Interviewer: The target is UPF0102 protein CO048_01930 from Candidatus Roizmanbacteria: MTNQAIGRGGETIAKNYLINQGFTVLHKNYRTKGGEIDIIAKKEKTIYFIEVKTRYDDTKGKPYEAVDKRKVIHLQRAANFFLLKNPAKDYKLKIGVISILLEKKEIRFYEDLSWSS

The starting binder is a nanobody, numbered sequentially along its chain: QVQLVESGGGSVQAGGSLRLSCAASGVISSINAMGWFRQAPGKQREFVAAIFLSDGDTYYADSVKGRFTITRDNAKNTMYLQMDSLKPEDTAVYYCNALDRDPDGRVKHYWGQGTQVTVSS

Backbone model:
Amino acid sequence: MTNQAIGRGGETIAKNYLINQGFTVLHKNYRTKGGEIDIIAKKEKTIYFIEVKTRYDDTKGKPYEAVDKRKVIHLQRAANFFLLKNPAKDYKLKIGVISILLEKKEIRFYEDLSWSS
Amino acid sequence: QVQLVESGGGSVQAGGSLRLSCAASGVISSINAMGWFRQAPGKQREFVAAIFLSDGDTYYADSVKGRFTITRDNAKNTMYLQMDSLKPEDTAVYYCNALDRDPDGRVKHYWGQGTQVTVSS
Repeated sequence: MTNQAIGRGGETIAKNYLINQGFTVLHKNYRTKGGEIDIIAKKEKTIYFIEVKTRYDDTKGKPYEAVDKRKVIHLQRAANFFLLKNPAKDYKLKIGVISILLEKKEIRFYEDLSWSS
Repeated sequence: QVQLVESGGGSVQAGGSLRLSCAASGVISSINAMGWFRQAPGKQREFVAAIFLSDGDTYYADSVKGRFTITRDNAKNTMYLQMDSLKPEDTAVYYCNALDRDPDGRVKHYWGQGTQVTVSS
């Protein structure tokens, strides 16, 4: 299975997981010149800018569970552009990670990453 | 509170130029981005251009790329929109916008009152 096919499968799984958890999915694969966001979703006056991390199996360890600082900067750039075009007055902003192992259908959502200080 | 005041609007013939200004005042240290939107009669408000305050990076709607240039003067807390090669389709009220967050991290949007740009053929 190619990395592209694994990524597309993981993003579909993550979308369905979020919908089942009561989120509204606003966008998939949101791309800007400053960065890209795999999923944009909202729940309870909070917008989540979500990175999806997917592996087929865990033979090389589990998917990475956090977003490094450089990725956060790129996510923030794309998110700020989204927010300029899509007003979201009084919403809180969060960065989230969804980790997926496709073979075992294990899904984890890490939503405690704050936008900024 | 952030206050945004636009200026520089007016009437011009097609092919002409105008420069819009947006001066920001108040509690402005936390503004993330500033931009321009426009609304023509009978149309929805649409994005024109944006500038990000952290790195100066710029974004443009496809309809204005190559004709409009957004810049910022940090010392004056003023954003500019240079509009060259104006077309009748650019006729609209132009609004300055700022993206900010309050101390609790909640998103805030501030808008100016708008300035009219009219381009005659």

Designer: However plausible they seem, all the structures and binding effects here are computed, not measured.

Interviewer: Take the binder replacements L to Q at position 99 and R to E at 106, in CDR3. L99 touches target N80 and L83; R106 lies along target D90, Y91 and K92, hydrogen-bonding to D90's backbone. Does binding strengthen?

Designer: No, predicted binding weakens sharply, and no reliable complex emerges. Either a polar group beside target L83 or an acid near target D90 could be responsible.

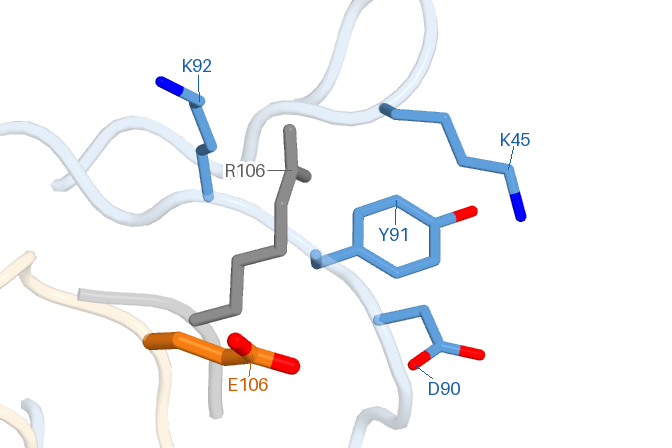
R to E at position 106 beside target D90, Y91 and K92, with the old side chain gray, the new one orange and target residues blue. Only one of the repeated predictions is pictured each time, with dashes for its possible hydrogen bonds; the discussion ignores those that don't recur across predictions.

Interviewer: Consider A to F at position 33, in CDR1, with R to K at 101, in CDR3. A33 has no consistent partner; R101 touches target L93. Does this hurt binding?

Designer: Yes, predicted binding suffers badly, and the binder's placement becomes uncertain. The ring may be too bulky, but its effect can't be separated from lysine's.

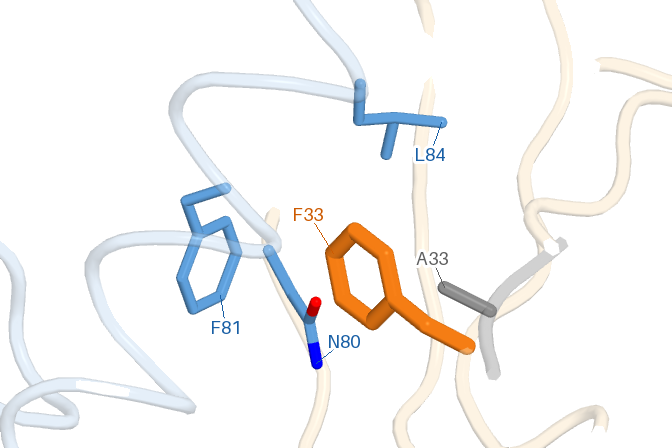
A to F at position 33, with target N80, F81 and L84.

Interviewer: Take A to G at position 33 and V to G at 107. In CDR3, V107 contacts target L83, A88 and L93 and makes backbone hydrogen bonds with D90 and Y91. Does this mutant outperform the parent sequence?

Designer: No, it is predicted to underperform greatly, with no dependable binding arrangement. The glycines remove nonpolar surface and may loosen both loops.

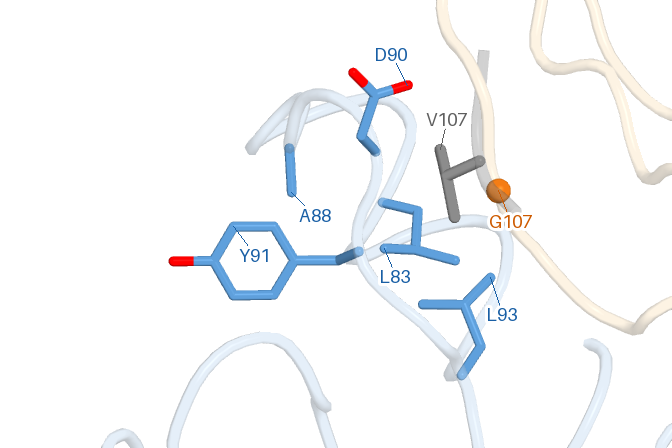
V to G at position 107, with target L83, A88, D90, Y91 and L93.

Interviewer: In CDR2, F52 rests against R77, N80 and F81 of a target helix. What consequence does F to L at position 52 have?

Designer: Predicted binding becomes stronger, and this becomes the parent sequence. L52 keeps target R77 and N80, while binder A50 now meets F81. Leucine may fit the helix more comfortably, enough to offset losses elsewhere, including binder D57's salt bridge to target K33.

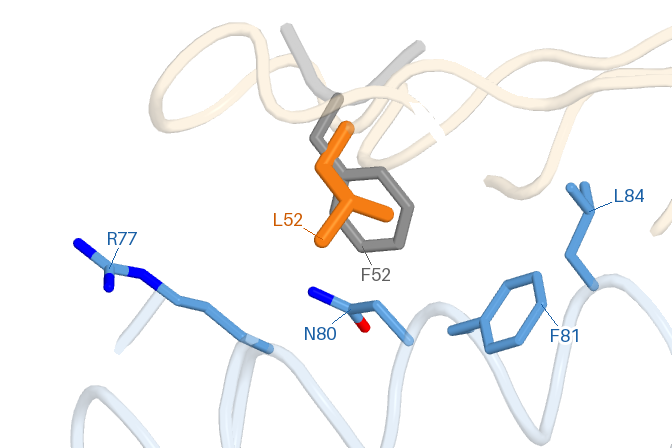
F to L at position 52, with target R77, N80, F81 and L84.

Interviewer: Consider M to T at position 34, in CDR1, with V to I at 107. M34 grazes target L84; V107 touches target A88 and L93 and pairs with the D90 and Y91 backbone. Does affinity fall?

Designer: Yes, predicted affinity decreases. I107 trades target A88 for L83 and Y91, and binder framework residue F37 loses target L84. T34 still only brushes L84. Position 34 usually faces a nanobody's core, so threonine might disturb the fold, though neither replacement is isolated.

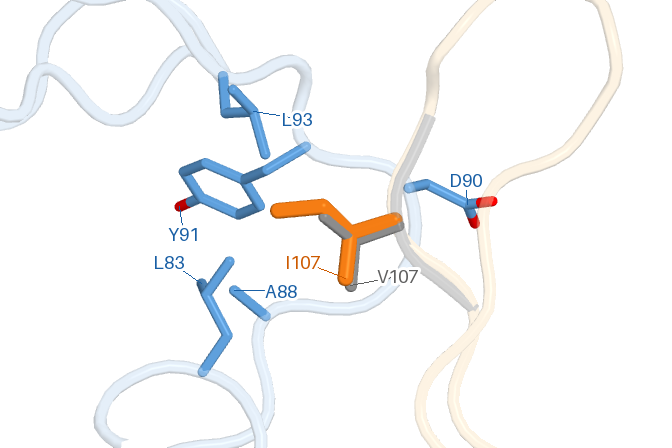
V to I at position 107, with target L83, A88, D90, Y91 and L93.

Interviewer: Take L to I at position 99 and G to F at 105. L99 contacts target N80 and L83; G105 skims target Y91 and K92. This mutant and the parent sequence bind about equally: true or false?

Designer: False; it is predicted to bind far worse. Yet I99 adds target L84, and F105 reaches target W115 and hydrogen-bonds to L93's backbone. Those gains don't explain the result; branching at 99 or losing glycine's flexibility might strain CDR3.

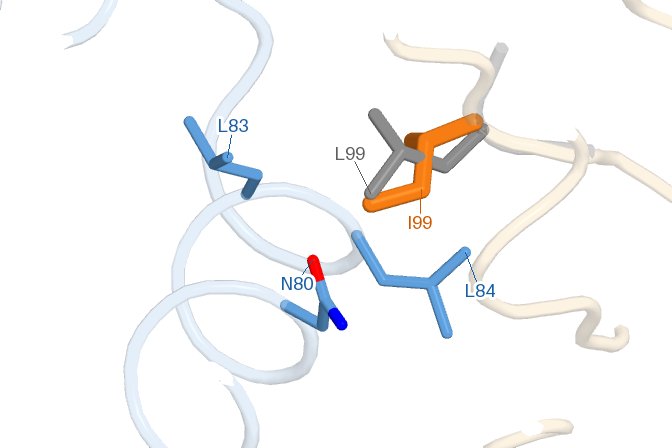
L to I at position 99, with target N80, L83 and L84.

Interviewer: In CDR2, D55 forms a salt bridge with target R77. Does D to I at position 55 bring stronger binding?

Designer: No; predicted binding roughly matches the parent sequence, which stays. I55 leans against R77 without the charge pairing, suggesting that this salt bridge is dispensable.

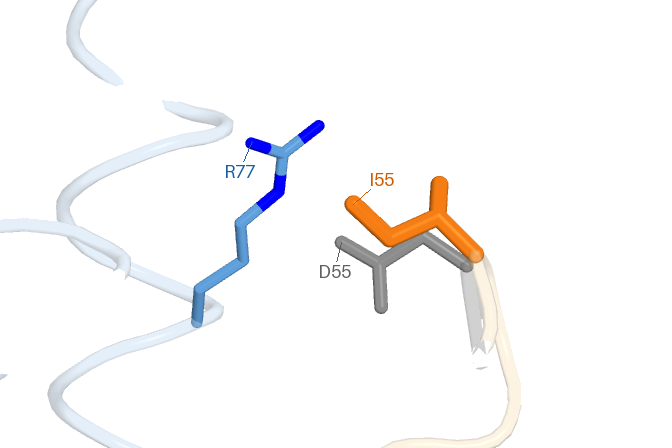
D to I at position 55, with target R77.

Interviewer: Take D to A at position 57 and T to N at 58. D57 lightly touches target K33 and G34; T58's backbone hydrogen-bonds to K33. Does this hurt binding?

Designer: No, predicted binding is essentially unchanged, and neither is kept. A57 has no lasting partner, while N58 preserves the backbone bond. Probably little of value is lost.

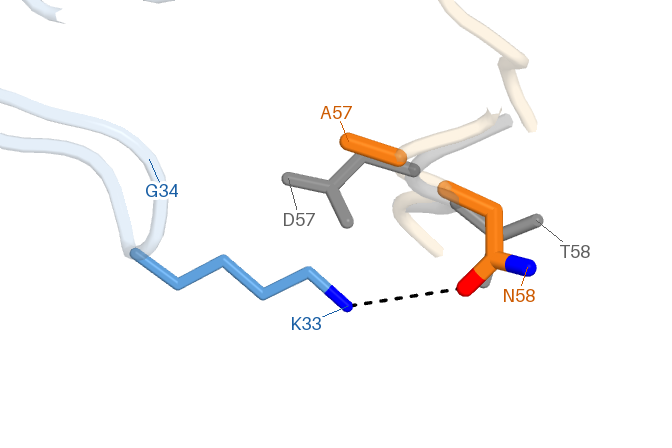
D to A at position 57 and T to N at 58, with target K33 and G34.

Interviewer: Consider L to M at position 52 and Y to R at 59. L52 touches target R77 and N80, and Y59 target K33 and F81. Does this outperform the parent sequence?

Designer: No, it underperforms severely in the prediction. M52 swaps target R77 for F81, R59 retains only F81, and binder T58 loses its bond to target K33. A positive charge near that lysine is one plausible cause.

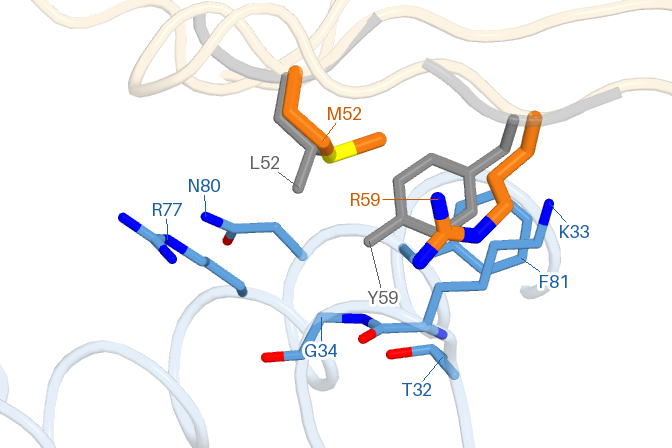
L to M at position 52 and Y to R at 59, with target T32, K33, G34, R77, N80 and F81.

Interviewer: Take L to Q at position 99, beside target N80 and L83, with H to E at 109. H109 touches target P87 and K89 and hydrogen-bonds to A88's backbone. What happens to binding?

Designer: Predicted binding becomes much weaker, with no trustworthy complex. Both mutants containing Q99 behave this way, hinting that the position needs a nonpolar side chain, though each carries another replacement.

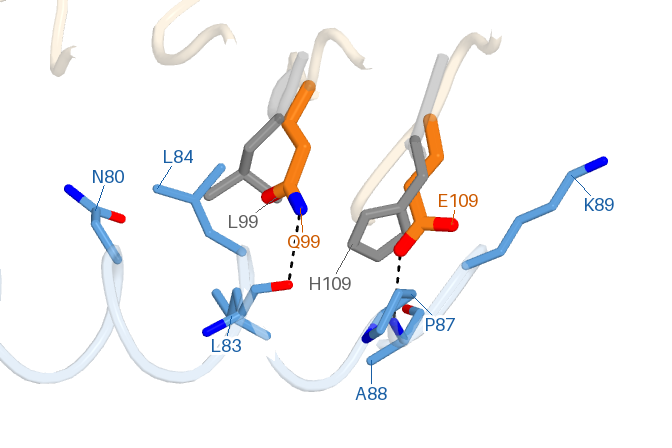
L to Q at position 99 and H to E at 109, with target N80, L83, L84, P87, A88 and K89.

Interviewer: Consider D to E at position 55 and R to V at 106. D55 pairs with target R77; R106 bonds to target D90's backbone and lies along Y91 and the like-charged K92. Is affinity reduced?

Designer: Yes, computed affinity drops. E55 keeps the salt bridge, but V106 loses Y91 and the hydrogen bond. Those losses may outweigh relief from charge repulsion, although E55 could contribute.

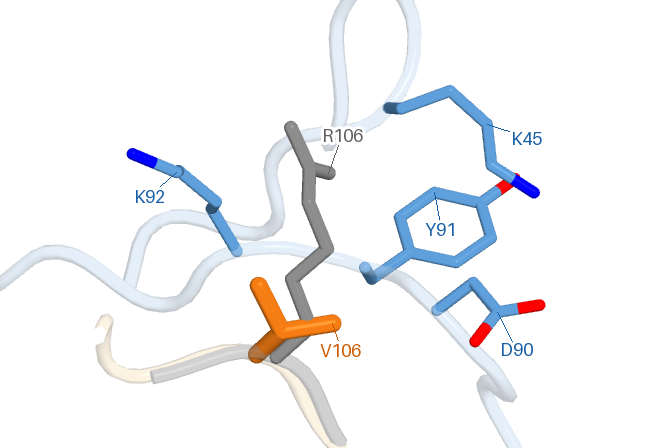
R to V at position 106, with target K45, D90, Y91 and K92.

Interviewer: Take L to Y at position 52, against target R77 and N80, and T to G at 58, whose backbone bonds to target K33. Binding stays about equal: true or false?

Designer: False; predicted binding is far worse, and no convincing arrangement appears. Tyrosine may crowd the target helix, or glycine may slacken CDR2.

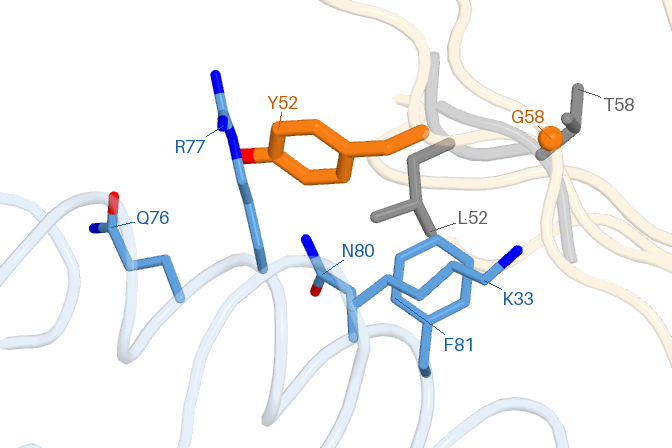
L to Y at position 52 and T to G at 58, with target K33, Q76, R77, N80 and F81.

Interviewer: Does D to A at position 55, replacing target R77's salt-bridge partner, strengthen binding?

Designer: No; modelled binding is about the same, so the parent sequence stays. A55 still touches R77. As with isoleucine, the charge appears optional.

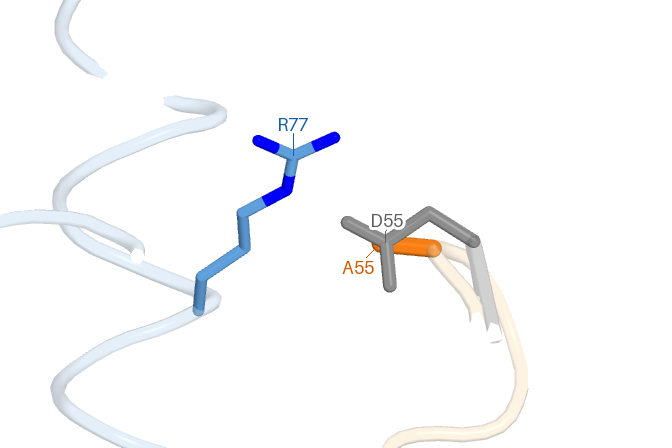
D to A at position 55, with target R77.

Interviewer: Consider R to I at position 101 and D to S at 104. R101 touches target L93 and W115; D104's backbone hydrogen-bonds to target K92. Does this hurt?

Designer: No, it is predicted to help, and both join the parent sequence. I101 keeps L93 and W115, while S104 has no regular partner. Binder A33 gains target L84, binder F37 shifts to target K85 and P87, and binder R106 leaves target D90. Isoleucine plausibly suits the nonpolar patch better, but serine may share the credit.

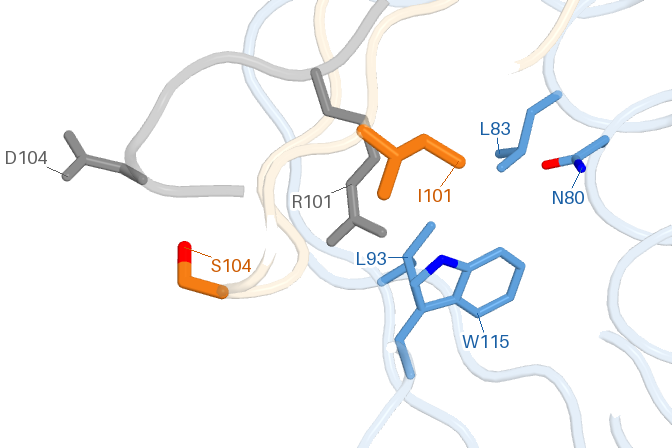
R to I at position 101 and D to S at 104, with target N80, L83, L93 and W115.

Interviewer: Take T to A at position 58 and Y to W at 59. T58's backbone bonds to target K33; Y59 touches target T32, K33 and F81. Does this outperform the parent sequence?

Designer: No, it is predicted to fall far short. A58 loses the bond, and W59 exchanges target K33 for K85. The larger ring may displace CDR2 from the K33 loop, though alanine could also matter.

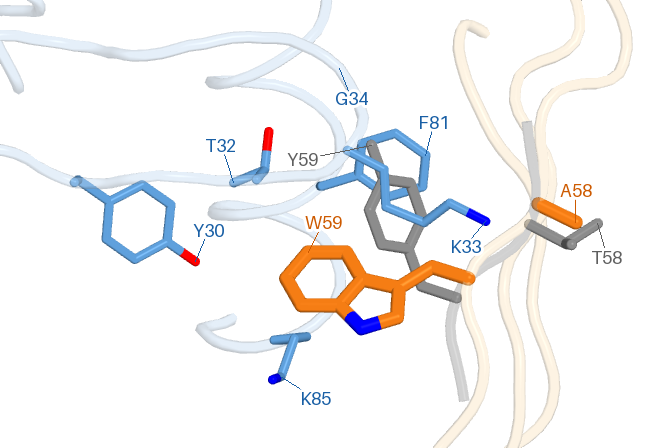
T to A at position 58 and Y to W at 59, with target Y30, T32, K33, G34, F81 and K85.

Interviewer: Consider D to I at position 57 and V to I at 107. D57 now touches target K33; V107 contacts target Y91 and L93, bonding to Y91's backbone. What is the consequence?

Designer: Predicted binding becomes stronger, and both are kept. I57 spans target K33 and R77, perhaps against their hydrocarbon stems. I107 adds target L83 and K92, and binder Y59 hydrogen-bonds to target T32. Since I107 also appears in a weaker mutant, its value may depend on context, or I57 may drive the gain.

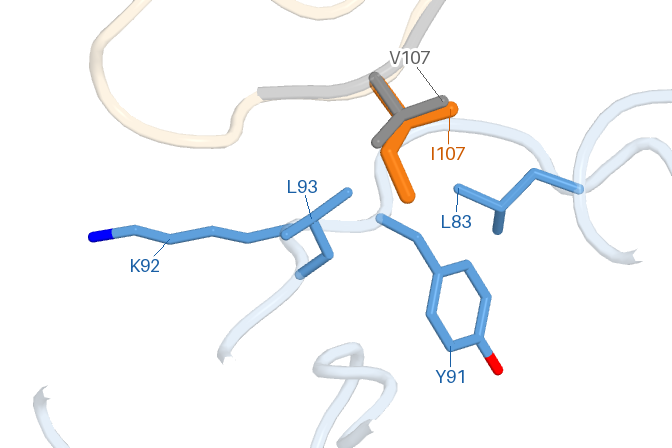
V to I at position 107, with target L83, Y91, K92 and L93.

Interviewer: Which design is best overall?

Designer: That one, predicted to bind far better than the start. It carries L52, I57, I101, S104 and I107: QVQLVESGGGSVQAGGSLRLSCAASGVISSINAMGWFRQAPGKQREFVAAILLSDGITYYADSVKGRFTITRDNAKNTMYLQMDSLKPEDTAVYYCNALDIDPSGRIKHYWGQGTQVTVSS

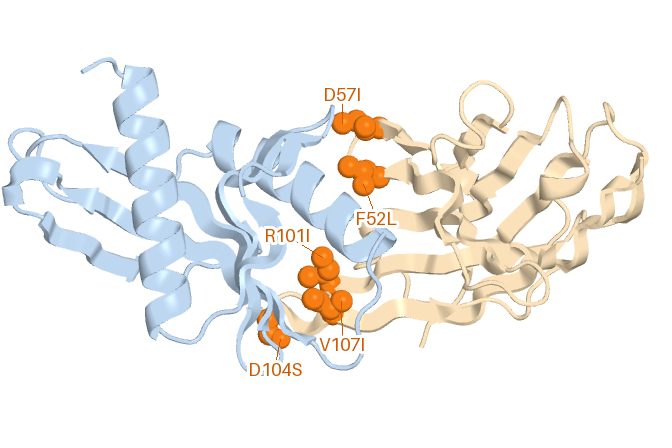
The final complex, with the target pale blue, the binder pale orange and side chains differing from the start as orange spheres.

Interviewer: What does this target want from a binder?

Designer: The predictions favor medium-sized nonpolar side chains. Binder L52 and L99 meet the target helix around N80, I57 bridges target K33 and R77, and I101 and I107 cover the patch of target L83, L93 and W115. Aromatic binder residues F47 and Y59 contact target F81, with F37 beside K85 and P87. Backbone hydrogen bonds join binder 58 to target K33, 105 to L93, and 107 to Y91. Binder position 55 needs no charge.

The predictions disfavor glutamine at binder 99, glycine at 107, tyrosine at 52, arginine or tryptophan at 59, and replacing A33 or R106. Those warnings all come from paired replacements, so the blame for each remains uncertain.